The starting design was a 63-residue helical minibinder set against a hemerythrin-like domain-containing protein from Flexivirga.

Target sequence: MDQKNIDDVPTAIEIVGAVTAQHGMIRAAFHAAKTGSEKDQEVATERLLRLLAMHEAAEQLTVHPSLAHAGGGPVGVGDDRMAEERQTVQLIERLQELDHGSYEYNMQLALLEEAVTHHATAEESSELPLFGELGATERMRIGQALHAVATAVEGECPIEYGTFSTMVRDSTTWLAG

Starting design: MSEEERLYRAGLEVIEEMERRGASKFVITILRAALEQSYREGEEAIVLAAYRIIKKMFEDFLR

Predicted complex (target, then binder):
């Protein structure tokens, strides 16, 4: 399966829908990590963090530079989103230090979910409307990255579990290659 | 049949119809992945949200 190969340049509407759908995949992964009744919380958290790392890498590599270049949004919108992403990294790194199932772990997971949900909502309201200003090359790059993430989640994920920063770096290398 | 399963099957039917009508590999792959993960790892509200995204994408595709 060619994880990055797509046939046609995605439209702006298709990319908006794809980002929104992938945010939904992240919501499902959070649910699994929180409930764990039939699923190992450790395994569910590893799946969540790999998905977050790949999705973050895709946005950092494609979406944020493309929108910064296009220049159509309110002043500071891109900077706010990147600040949120940096905060999210710190929350994840703290989570990875905690014992699964502990009170502190569950509280940190809830804080992470709130931060990720806020970031996704802000992105959907402030950045995705700007996708109509992107050229075909930018749309293809975004589409290829999002398609690769979705394919990896369905099949063999190329990203080995590790510290979050390592997984983001590995994901960026994988998506750039 | 649970409501989660009904929504999942309804979402699959929409995706399959989009595929029959020539929707791109990009759209089909992402919507299928979102629906599958929502059903396996989520709850009714999450599956419903995925279904709504699928339906909106289909409506946009038809325009």

The binder's second helix made most of the contacts, running from F26, beside target P10 and H147, to E41, which formed a salt bridge with target R47. Its third helix lay along the target from I13 to H31. All structures and binding effects described here were computed, not measured.

Round 1 introduced G42W, and the predicted verdict was an impaired binder. This loop glycine had grazed target A28 and H31, whereas tryptophan found no lasting partner, and binder E41 lost its salt bridge. The loop may have needed glycine's flexibility.

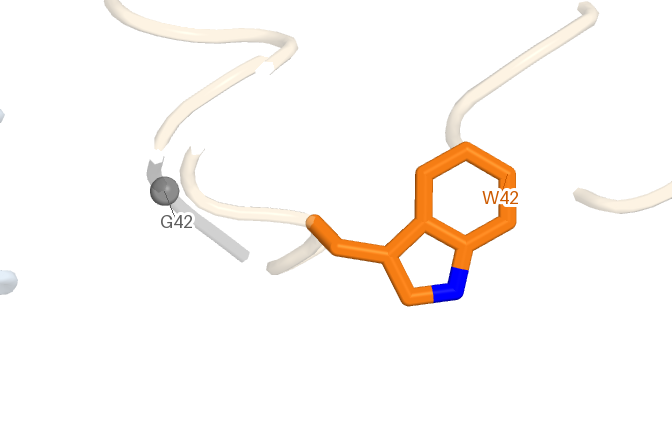
G42W, with the old binder laid onto the new pose and no target residue near enough to draw (close-ups show old side chains gray, new ones orange and target residues blue). These views use one predicted model apiece and draw its polar contacts as dashes; the text follows the consensus of the predictions, so the two can differ.

In round 2, F26M was expected to strengthen binding. Phenylalanine had touched target I6, P10, E14, A18, G143 and H147. Methionine kept P10, G143 and H147 and reached M140 and Q144, while binder S24 gained a backbone hydrogen bond to target E14. A flexible chain perhaps fitted between the target's helices better than a rigid ring. The change was carried forward.

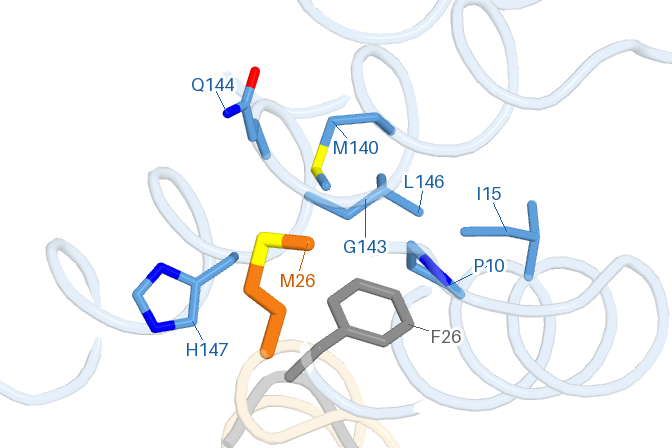
F26M among target P10, M140, G143, Q144 and H147.

The model of round 3 suggested that E41P loosened binding relative to the best design so far. Glutamate had touched target A32 and paired with R47; proline held no stable contact. Lacking a backbone amide hydrogen, it may have distorted the end of the helix.

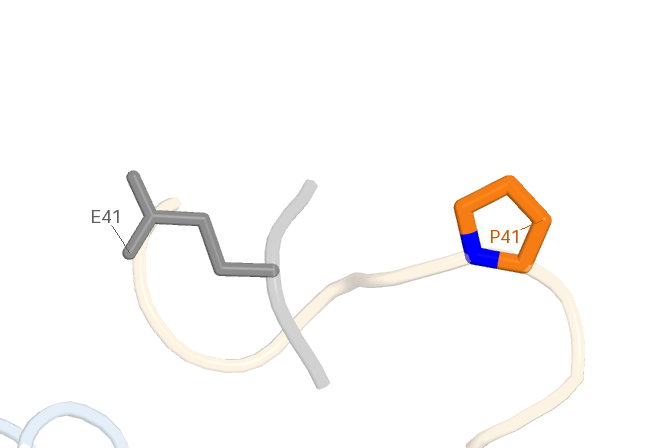
E41P, with the old binder laid onto the new pose and no target residue near enough to draw.

Round 4 brought Q37M, predicted to be an improved binder. Glutamine had lain against target M25 and A28 and hydrogen-bonded to the M25 backbone. Methionine gave up that bond and settled against M25, A29 and V153, a nonpolar patch that probably favored an oily side chain. It joined F26M in the best design so far.

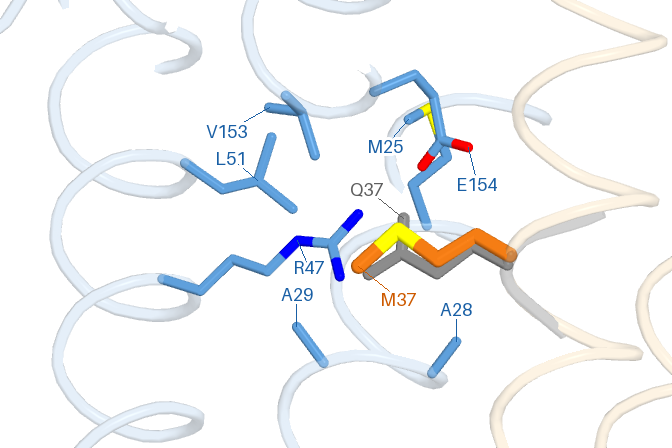
Q37M beside target M25, A28, A29 and V153.

S24D, in round 5, was expected to weaken binding. Aspartate preserved this loop serine's contact with target P10 and its backbone bond to E14, but lost a hydrogen bond to D8. A negative charge near target D8 and E14 was probably unwelcome.

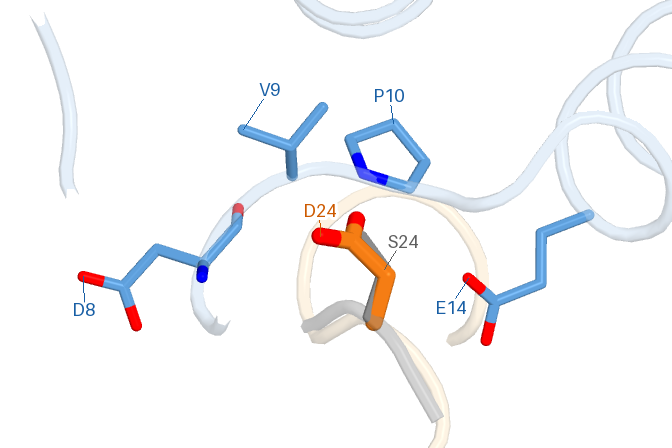
S24D near target D8, P10 and E14.

Modeling in round 6 indicated that A34G left binding about the same. Alanine had rested against target A21 and M25, which glycine scarcely reached, so its methyl group apparently contributed little. Alanine stayed.

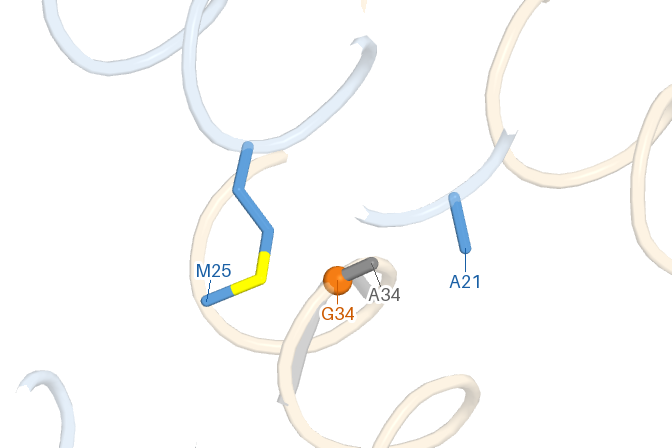
A34G opposite target A21 and M25.

For S38L in round 7, the prediction was a greatly impaired binder. Serine had only skimmed target G24 and A28. Leucine pressed against both, and binder I46 lost its contact with A28. The helices probably passed too closely here to admit a larger side chain.

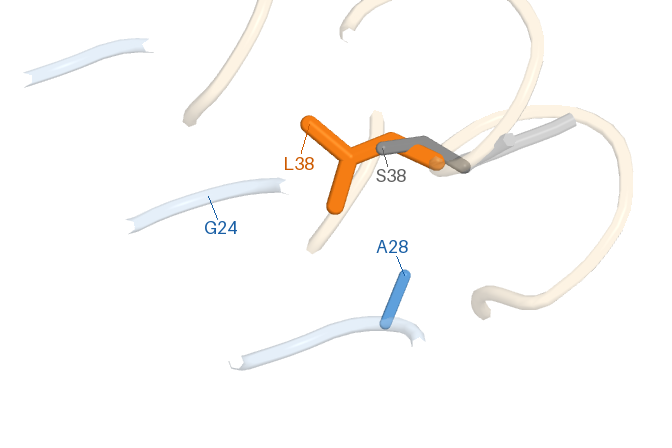
S38L facing target G24 and A28.

In round 8, I30N was expected to strengthen binding. Isoleucine had made nonpolar contacts with target A18, L146 and H147. Asparagine sat against A18, M25 and A150 and hydrogen-bonded to Q22 and the backbone of L146. Burying an amide is costly unless it finds partners, and these bonds plausibly repaid the cost. I30N was added to the best design so far.

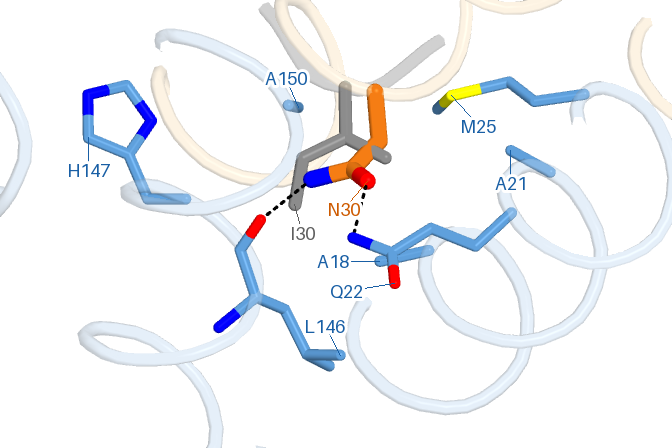
I30N among target A18, Q22, M25, L146 and A150.

The complex modeled in round 9 suggested that A33N made little difference to binding. Both residues touched target M25 and E154, but a backbone hydrogen bond to E154 gave way to a bond from asparagine to the A150 backbone. The exchange seemed roughly even, and it was not kept.

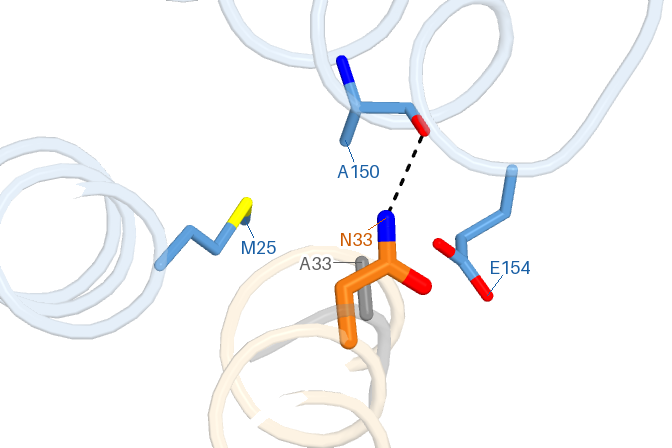
A33N beside target M25, A150 and E154.

Round 10 tested I53M, a predicted equivalent that was not adopted. Methionine, on the third helix, extended isoleucine's contact with target T20 to A21, while binder M57 traded target E14 for G17. The contacts shifted without evident profit.

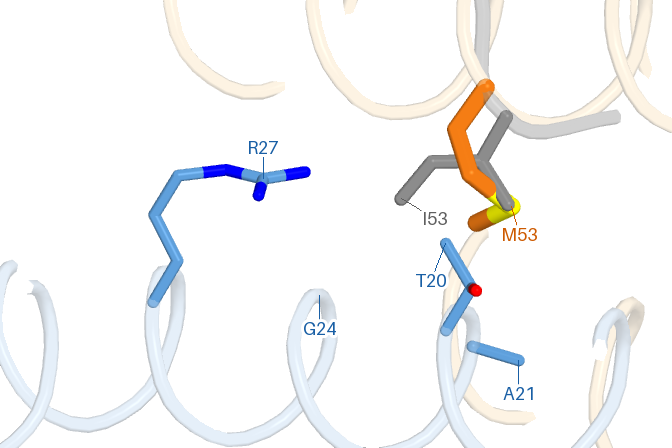
I53M near target T20 and A21.

S24P, in round 11, was expected to weaken binding. Serine by now hydrogen-bonded to target E14 through both backbone and side chain, whereas proline merely leaned against it. Like aspartate, proline lacked serine's hydroxyl donor, which may help explain both results.

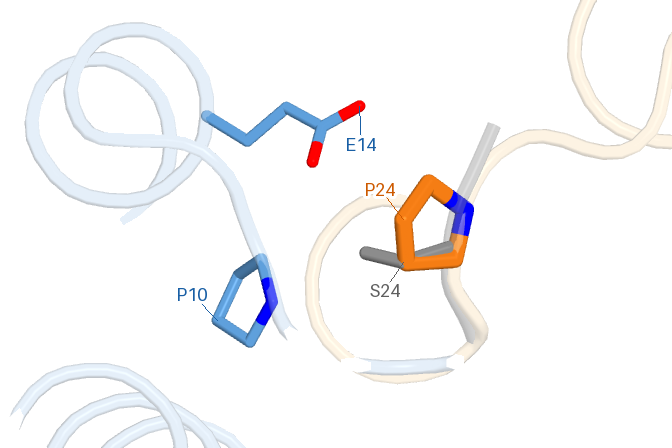
S24P beside target P10 and E14.

In round 12, the model pointed to looser binding with S38P. Proline met target A28, which serine had only brushed, but binder M26 and M37 lost touch with target I6 and A29, respectively. Proline probably strained the helix and, like leucine, may have crowded a narrow gap.

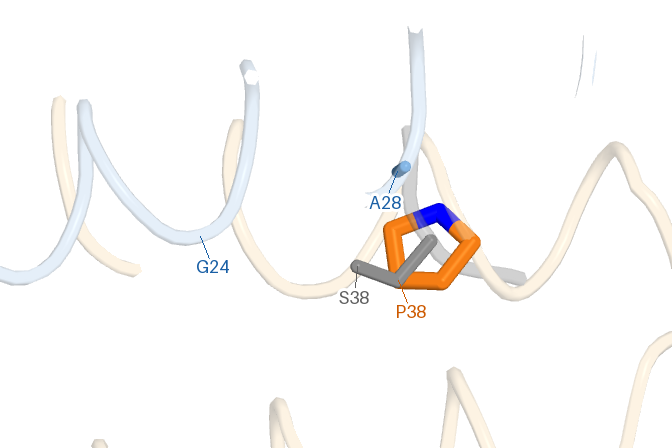
S38P facing target G24 and A28.

Round 13 gave L31M a predicted verdict of equivalent binding. Methionine rested on target G17 and A21, which leucine had hardly reached, but binder V27 lost its contact with G17. One contact may simply have offset another, and leucine remained.

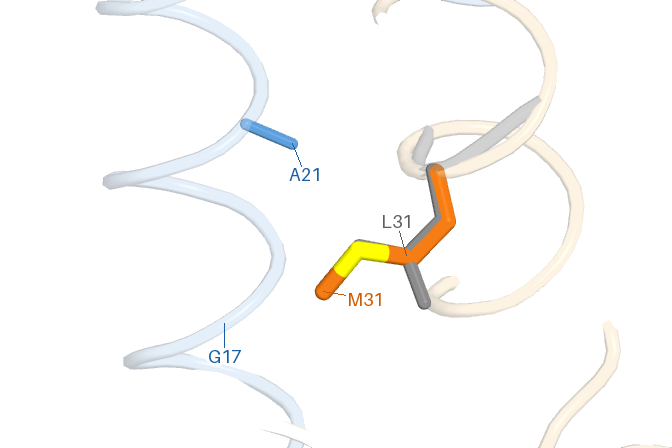
L31M opposite target G17 and A21.

E43Y, in round 14, was expected to leave binding essentially unchanged, and was set aside. Glutamate and tyrosine both lay against target H31, suggesting that this loop position was fairly indifferent to charge or aromatic character.

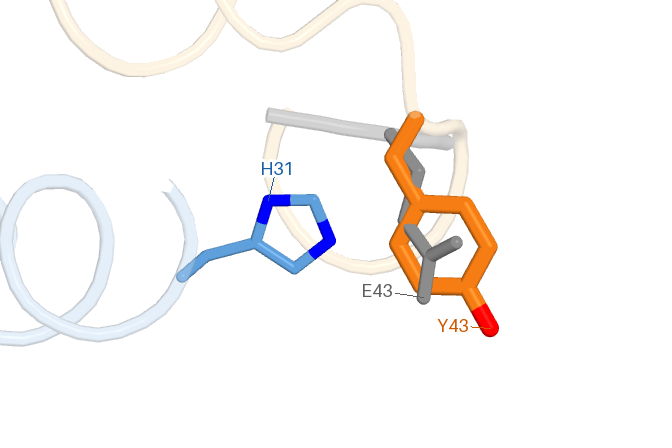
E43Y beside target H31.

The model of round 15 suggested that E41T did not appreciably alter binding. Threonine exchanged the target A32 contact and the R47 salt bridge for contacts with A28 and H31. The bridge thus seemed replaceable, supporting a backbone explanation for proline's effect here. Glutamate was retained.

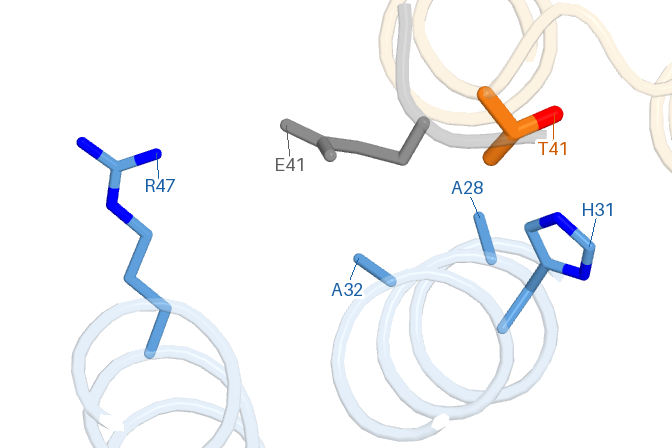
E41T near target A28, H31, A32 and R47.

Round 16 introduced I46W, predicted to be an impaired binder. Isoleucine had nestled against target R27, A28 and H31, while tryptophan kept only R27 and H31. Its broad ring may have been unable to settle as closely against the helix.

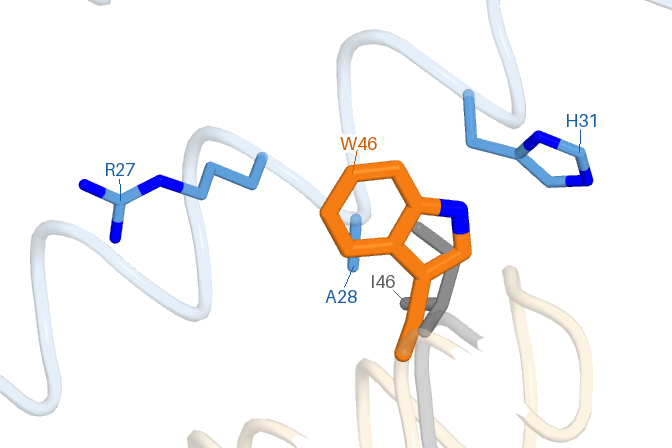
I46W against target R27, A28 and H31.

The best design overall combined F26M, Q37M and I30N. It was predicted to bind far better than the start, with a confidently modeled interface.

Final design: MSEEERLYRAGLEVIEEMERRGASKMVITNLRAALEMSYREGEEAIVLAAYRIIKKMFEDFLR

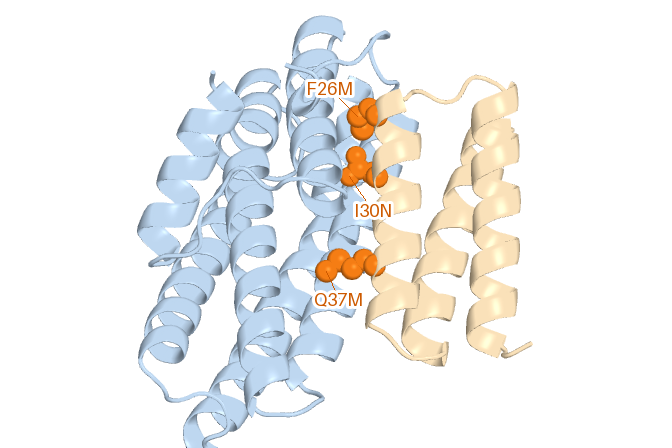
The final complex, with the target pale blue, the binder pale orange and side chains that differ from the start as orange spheres.

The predictions favored a binder whose second helix carried the interface through positions 26, 30 and 37. Position 26 suited a flexible nonpolar side chain, which in the final model lay among target I6, P10, E14, I15, A18, G143 and H147. Position 30 suited a small amide able to bond to target Q22 and the L146 backbone. Position 37 suited a long nonpolar chain, finally resting against target M25, A29 and L51.

Around these, the predictions favored serine at binder position 24 to bond with target E14, a small residue at 38, glycine at 42 and a compact hydrophobic residue at 46. Positions 31, 33, 34, 43 and 53 tolerated the substitutions tried, and 41 accepted threonine, all without predicted gain. The features to avoid were negative charge at 24, proline at 24, 38 or 41, and added bulk at 38, 42 or 46, where the binder passed target A28.